Designing a minibinder against an FdxN element excision controlling factor protein

The binder covers a mixed surface on its target, the FdxN element excision controlling factor protein from Cyanobacteriota. One part runs from a strand through a loop into a helix and is rich in acidic side chains. The other, a second loop and helix, offers aromatic rings and small nonpolar groups.

Target sequence: MDKLNLYRELIQKLLTARAKLRSKSDPVESQTIFDTTKDHYQLVHVGWKDSSTRIYGCVLHIDIKDGKIWVQHDGTEDAIADQLVSEGVPKQDIVIAYHAPHVRQYTEFAVG

Starting minibinder, 72 residues: SNFDNLSKEDKKLGREIAKDFKKDLKKKGKKKAKEMPEEEAKKKLFKFQEKTPKFRQAPDQTVLYAFYLLKQ

Predicted starting complex, target first:
Amino acid sequence: MDKLNLYRELIQKLLTARAKLRSKSDPVESQTIFDTTKDHYQLVHVGWKDSSTRIYGCVLHIDIKDGKIWVQHDGTEDAIADQLVSEGVPKQDIVIAYHAPHVRQYTEFAVG
Amino acid sequence: SNFDNLSKEDKKLGREIAKDFKKDLKKKGKKKAKEMPEEEAKKKLFKFQEKTPKFRQAPDQTVLYAFYLLKQ
């Protein structure tokens, strides 16, 4: 399996696993939204926590772009970039995309 | 860097980042941010941001304001 297909499989695995962490009794749904053709991967929470509390938001948004993993949004407790590294992704194949390009030089990850 | 355009709330968040980062450096036995090269200090600050969920999504200019305060 080539590198990009390995990254596609890993990202889908990680987001699916995080979606399953929610209890079946939790009224708020965790939805994975995968476009494997354009390489856009999201985890979204959506629903009603109770009778008057609306939940809707992106939890994770990851793209594959220019041969690298671009973390567009990470609202999780444990940073997804660290989890990607622990799974064997080289730090230089990860871009913390919610930082401006000139700020990315101050991360442990790639600029682009 | 001109920080006059930051809101009161963003400046407050920047002060919180600077305060907690100072504590983190002291807890780890590291030099103060103003006592290390600027590039090293910025790298440590952004690493601290990434590992700290409440600050992870802070705007870049807010984190840079925290850095400015640390170098005072």
């Amino acid at each position: 399996m080539d590198k990009l297909n390995l990254y596609r499989e890993l990202i889908q695995k990680l987001l699916t696993a995080r979606a399953k962490l929610r209890s079946k009794s939790d009224p708020v749904e965790s939805q994975t939204i995968f476009d494997t053709t354009k390489d856009h991967y999201q985890l979204v929470h959506v629903g009603w926590k109770d009778s008057s509390t609306r939940i809707y938001g992106c939890v994770l948004h990851i793209d594959i772009k220019d041969g690298k993993i671009w973390v567009q949004h990470d609202g999780t407790e444990d940073a997804i970039a660290d989890q990607l590294v622990s799974e064997g992704v080289p730090k230089q194949d990860i871009v913390i995309a919610y930082h401006a390009p000139h700020v990315r030089q101050y991360t442990e990850f790639a600029v682009g | 860097s001109n920080f006059d355009n930051l809101s009161k709330e963003d400046k407050k968040l920047g002060r919180e980042i600077a305060k907690d980062f100072k504590k983190d450096l002291k807890k780890k036995g590291k030099k103060k941010a103003k006592e290390m090269p600027e590039e090293e200090a910025k790298k440590k600050l952004f690493k601290f941001q990434e590992k700290t969920p409440k600050f992870r999504q802070a705007p870049d200019q807010t984190v840079l304001y925290a850095f400015y305060l640390l170098k005072q």

All structures and outcomes here are computed rather than measured, with each predicted complex scored at its binding interface.

At the start, the binder's second helix lays K42, K43 and F46 against the target's Y106, while E50 hydrogen-bonds to the target's Y98 and H99, and K51 pairs with the target's D82. The binder's next loop brings P53, R56 and Q57 to the acidic stretch, and D60 in its third helix meets the target's H99, A100 and V103. Each trial makes one substitution in the current lead, which is initially the starting design.

Trial 1 makes the substitution D60L, which scores far below the starting design. The aspartate hydrogen-bonds to the target's H99 and the backbone of A100, and rests against V103. Leucine is similar in size, but its side chain cannot form hydrogen bonds, and the variant has no reliably predicted binding position. Losing those bonds is a likely cause.

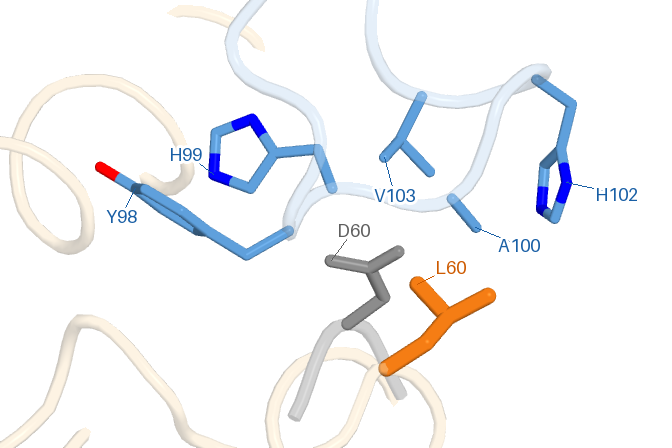
D60L near the target's H99, A100 and V103, with the old side chain in gray, the new one in orange and target residues in blue. Only one of the repeated predictions is pictured each time, with dashes for its possible hydrogen bonds; the text counts only contacts that most of the models share.

Trial 2 tries D60W, and predicted affinity is much lower. Again the binder cannot be placed with confidence. Tryptophan offers plenty of surface for the target's V103, but its large ring is probably a poor substitute for a compact carboxylate beside H99 and A100.

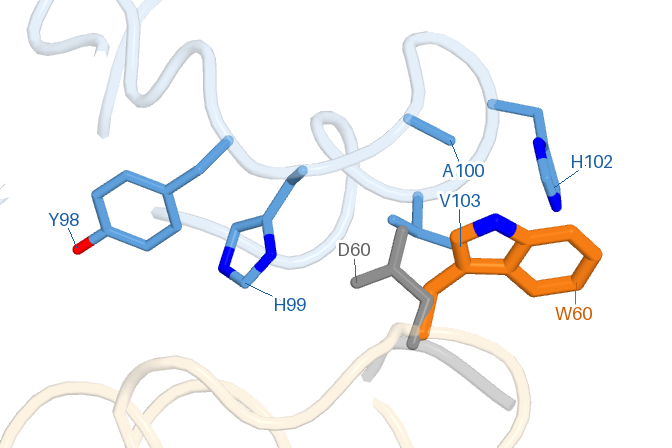
D60W beside the target's H99, A100 and V103.

In trial 3, Q57M scores far above the starting design. The glutamine in this binder loop touches the target's H73 and hydrogen-bonds to the backbone of D74. Methionine gives up the bond but lies against H73, D74 and Y98. Its flexible, nonpolar chain suits aromatic neighbors, and covering them seems to be worth more than the lost bond. This variant becomes the current lead.

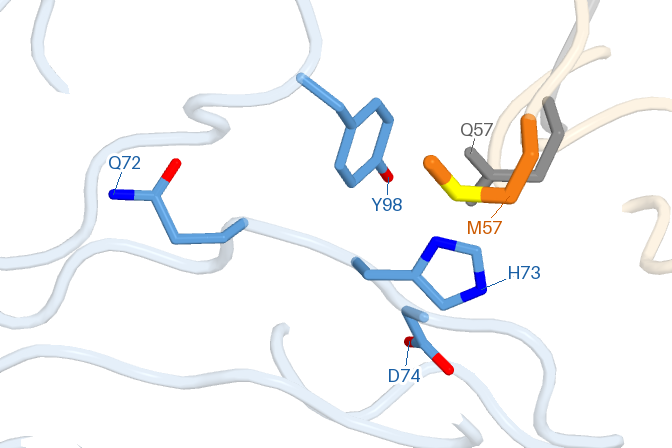
Q57M with the target's Q72, H73, D74 and Y98.

Trial 4 introduces R56I in the same loop, and predicted affinity falls sharply. In the current lead, the arginine hydrogen-bonds to the backbone of the target's D74 and T76, forms a salt bridge with D74, and lies against D74, A79 and Y98. Isoleucine has neither the reach nor the charged, hydrogen-donating tip for this work, which may be why no dependable complex emerges.

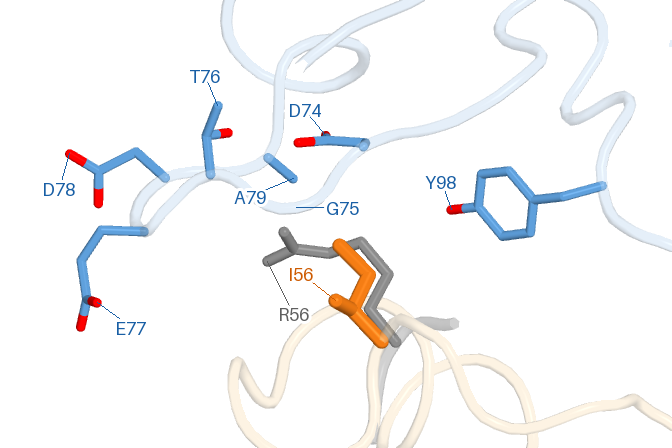
R56I, overlaid on the earlier design's pose, with target residues D74 to A79 and Y98.

With D60Y, trial 5 scores far below the current lead. The binder's position on the target becomes uncertain. Tyrosine can hydrogen-bond, but its hydroxyl sits at the far end of a ring, presumably too far out to replace the aspartate's bonds to the target's H99 and A100.

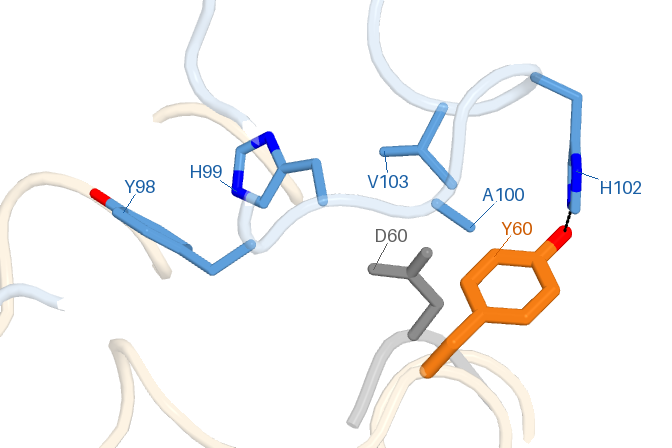
D60Y beside the target's H99, A100 and V103.

Trial 6 makes F46S in the second helix, and predicted affinity is lower. The phenylalanine spans the target's H99, V103 and Y106. Serine keeps only Y106, adding a hydrogen bond to its backbone. Elsewhere, the binder's E39 gains a bond to Y106, while R56 loses its bond to the backbone of the target's D74. The new polar contacts apparently do not make up for a ring that covers this largely nonpolar patch.

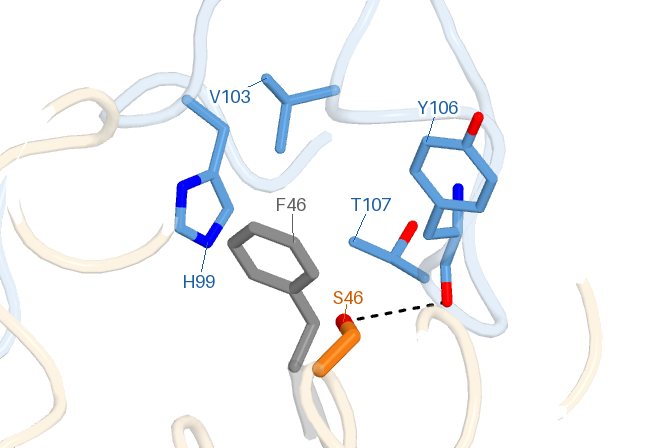
F46S with the target's H99, V103, Y106 and T107.

Trial 7 reverses a charge in the same helix with E50R, which scores above the current lead. In that lead, the glutamate hydrogen-bonds to the target's Y98. Arginine instead lies along the target's A79 and F109 and forms a salt bridge with D82. A long side chain with a positive tip plausibly suits a spot where nonpolar groups border an acid. The current lead now carries Q57M and E50R.

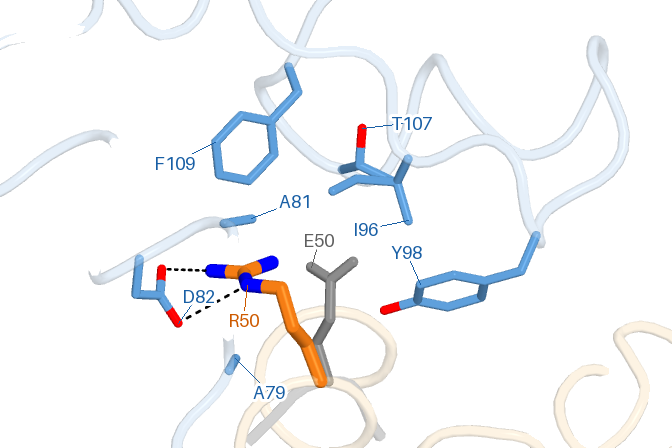
E50R among the target's A79, D82, Y98 and F109.

Trial 8 applies a similar charge reversal, D60R, and predicted affinity is far lower. No trustworthy arrangement of the two proteins is found. The aspartate's partners on the target, H99 and the backbone of A100, are not acids, and a long hydrogen-bond donor is unlikely to replace a short acceptor there.

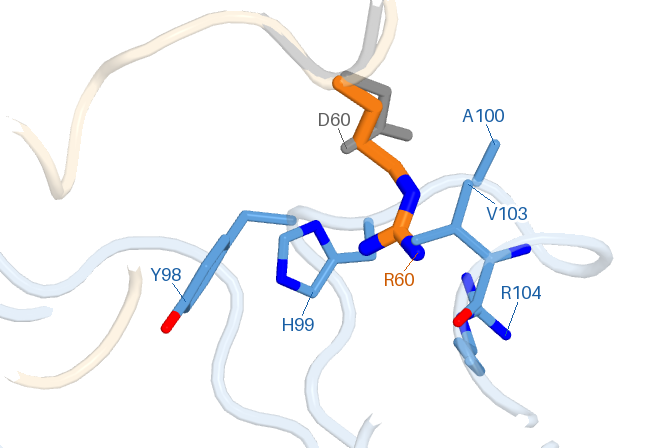
D60R, overlaid on the earlier design's pose, near the target's H99, A100, V103 and R104.

In trial 9, K71M scores about level with the current lead. Neither lysine nor methionine makes lasting contact with the target from this end of the third helix, so the interface has little to gain or lose. K71 is retained.

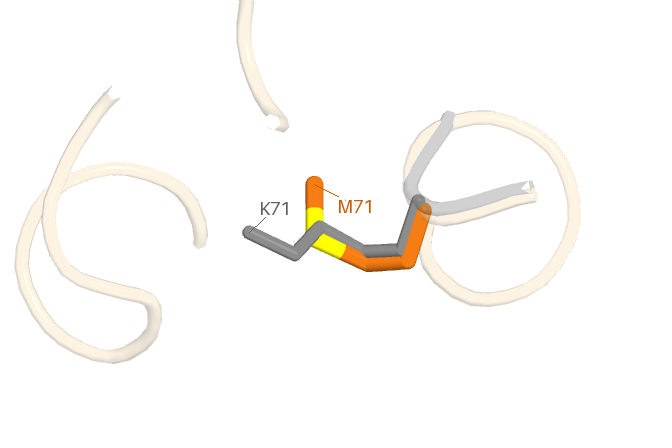
K71M, with no target residue close enough to be drawn.

Trial 10 tests R50T, which scores well below the current lead, a large drop. Where arginine lies against the target's A79 and F109 and pairs with D82, threonine only grazes A79 and Y98. A short, neutral side chain evidently supplies neither the reach nor the charge.

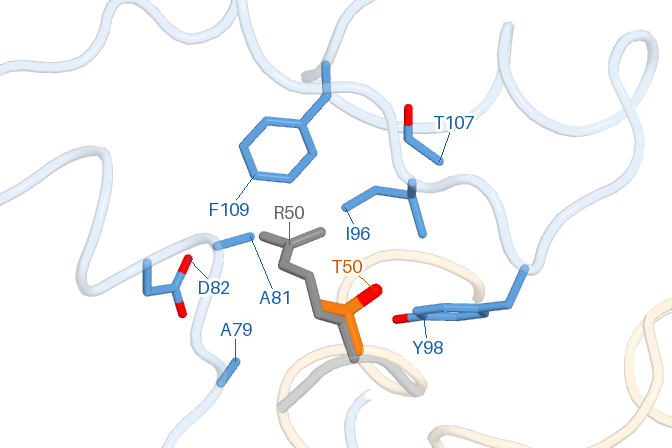
R50T among the target's A79, D82, Y98 and F109.

For D60K, in trial 11, predicted affinity is much lower. As with arginine, the model cannot settle on a bound position. Lysine is slimmer, but it too is long and positive, and it cannot accept hydrogen bonds as the aspartate can at the target's H99 and A100.

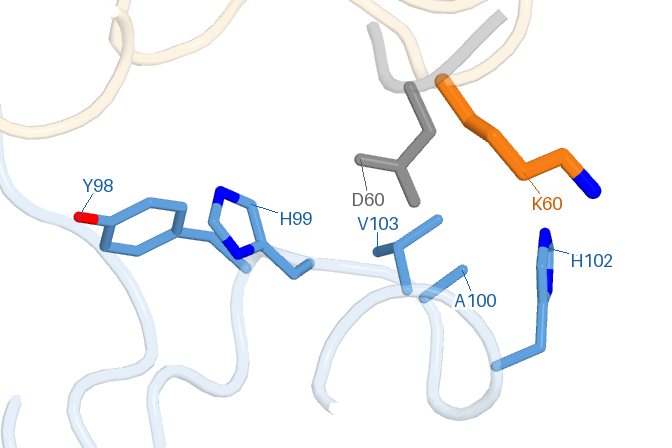
D60K beside the target's H99, A100 and V103.

Trial 12 makes the conservative substitution D60N and scores far below the current lead. Asparagine keeps the hydrogen bond to the target's H99 and the contact with V103, but loses the bond to the backbone of A100. Its shape is almost that of aspartate, so the result suggests that the backbone bond, the negative charge, or both matter greatly.

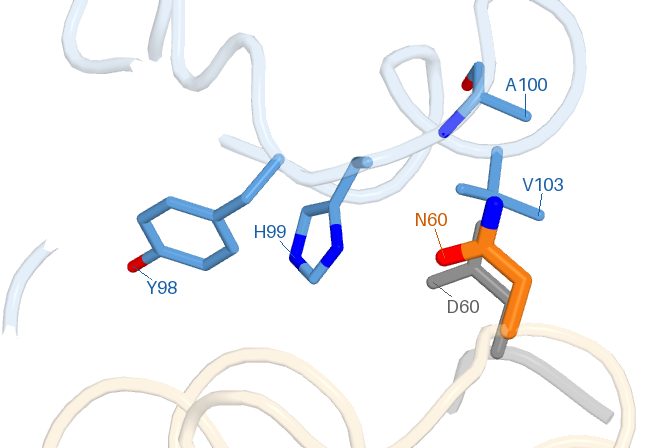
D60N with the target's Y98, H99, A100 and V103.

Trial 13, K42V, leaves predicted affinity essentially unchanged. Lysine and valine both rest against the target's Y106 from the second helix, and in the variant the binder's D60 also leans on the target's H99. Position 42 seems to need only some hydrocarbon surface, which either residue provides. The current lead keeps K42.

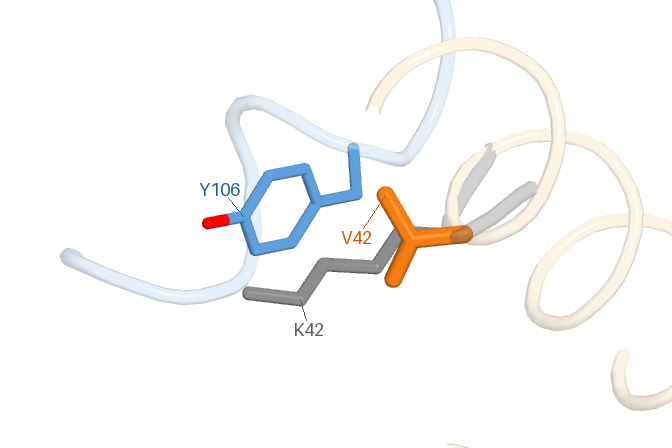
K42V next to the target's Y106.

In trial 14, R50F scores far below the current lead. Phenylalanine keeps the arginine's contacts with the target's A79 and F109 and also touches A81 and D82, but the salt bridge is gone. The binder's E39 gains a hydrogen bond to the target's Y106, and R56 loses its bond to the D74 backbone. Filling the space appears insufficient, perhaps because the ring covers the charged D82 without giving it a partner.

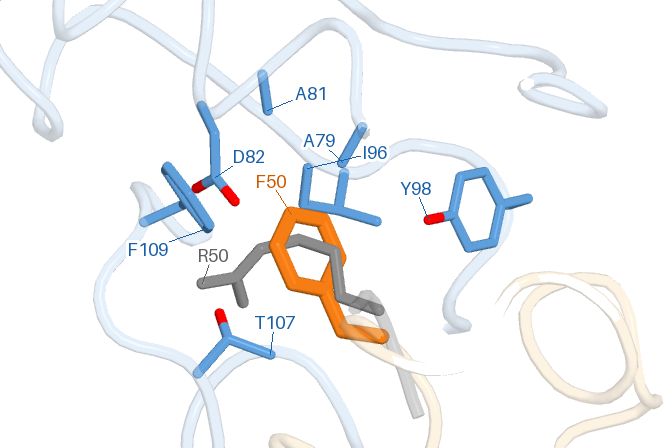
R50F among the target's A79, A81, D82 and F109.

Trial 15 tries D60S, and predicted affinity is lower, though by less than for the earlier substitutions here. Serine preserves the hydrogen bonds to the target's H99 and A100 backbone, along with the V103 contact. The binder's Q49 also gains a bond to H99, and its L64 meets V103. Keeping the backbone bond may soften the loss. The contacts do not explain the remaining shortfall, though the missing charge could contribute.

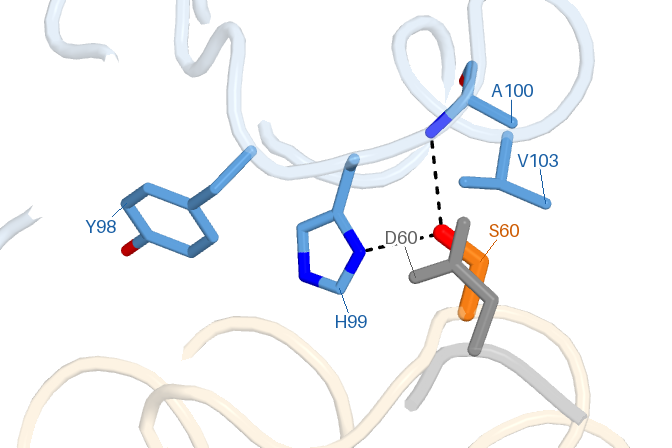
D60S with the target's Y98, H99, A100 and V103.

Trial 16 keeps the charge with D60E and scores far below the current lead. Longer by one carbon, glutamate still touches the target's V103, but it bonds to and rests against H102 in place of the links to H99 and A100. The binder's F46 also loses contact with H99, and R50 with the target's A79. Negative charge seems useful here only at the proper distance from the binder's backbone.

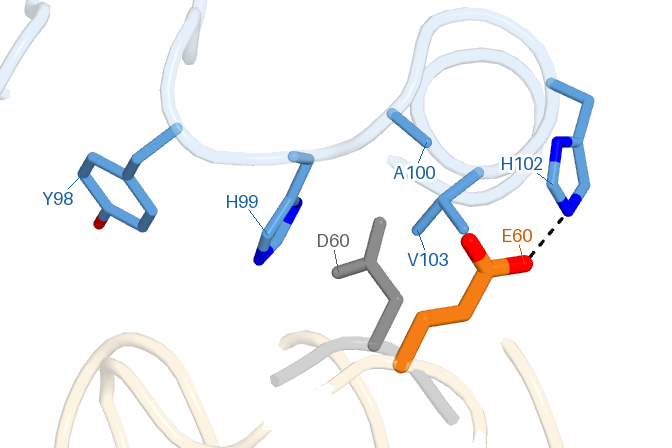
D60E beside the target's H99, A100, H102 and V103.

With R56W in trial 17, predicted affinity drops a long way. The binder again lacks a convincing position on the target. Tryptophan is large and can donate a hydrogen bond, but it is rigid and neutral. It probably cannot reproduce arginine's salt bridge to the target's D74 or its hold on the D74 and T76 backbone.

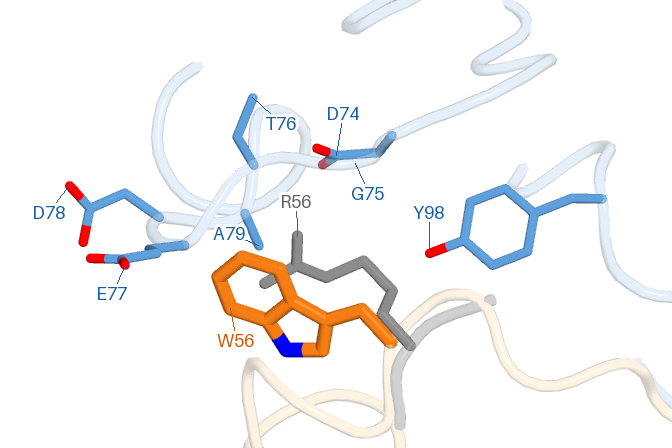
R56W with target residues D74 to A79 and Y98.

In trial 18, M57N scores below the current lead. Methionine lies against the target's H73, D74 and Y98, whereas the shorter, polar asparagine only brushes H73. Together with the original glutamine, this suggests that the position benefits from both length and nonpolar character.

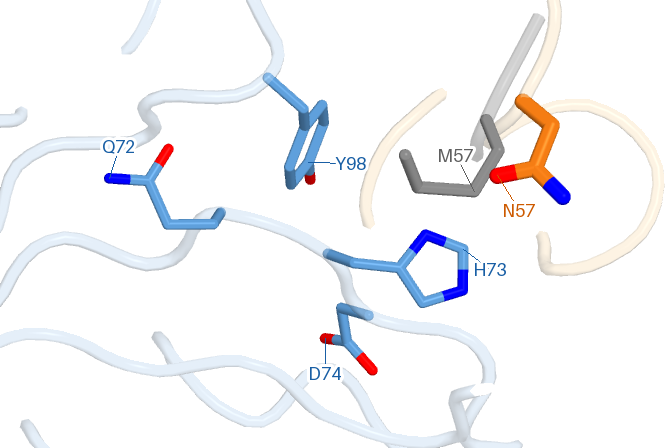
M57N with the target's Q72, H73, D74 and Y98.

The best design overall carries Q57M and E50R. It scores far above the starting design, and its interface is predicted with confidence.

Final sequence: SNFDNLSKEDKKLGREIAKDFKKDLKKKGKKKAKEMPEEEAKKKLFKFQRKTPKFRMAPDQTVLYAFYLLKQ

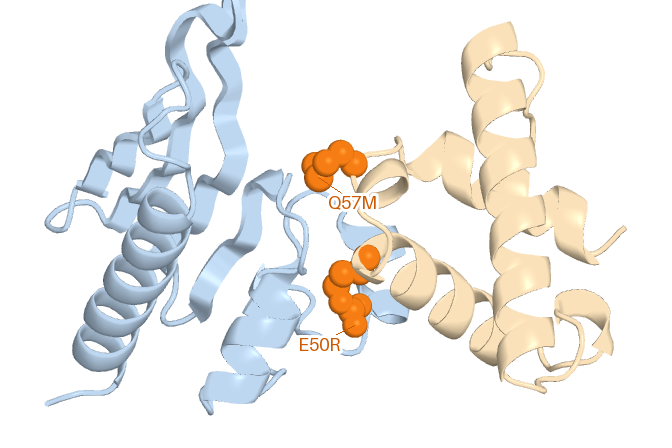
The final complex, with the target in pale blue, the binder in pale orange and the side chains that differ from the start as orange spheres.

For this target, the predictions favor positive, far-reaching side chains facing the acidic stretch: arginine at binder position 56 for the target's D74 and the nearby backbone, and arginine at 50 for D82, A79 and F109. They favor nonpolar cover for the target's rings, with methionine at 57 against H73 and Y98, and phenylalanine at 46 across H99, V103 and Y106. At 60 they favor aspartate, a short acid that reaches both H99 and the A100 backbone, over every alternative tried, even its closest relatives. Positions 42 and 71 tolerate the nonpolar replacements tested, without gain. The changes to avoid, by these predictions, are neutral replacements for either arginine, small polar residues at 46 or 57, and anything at 60 that alters the aspartate's length or charge.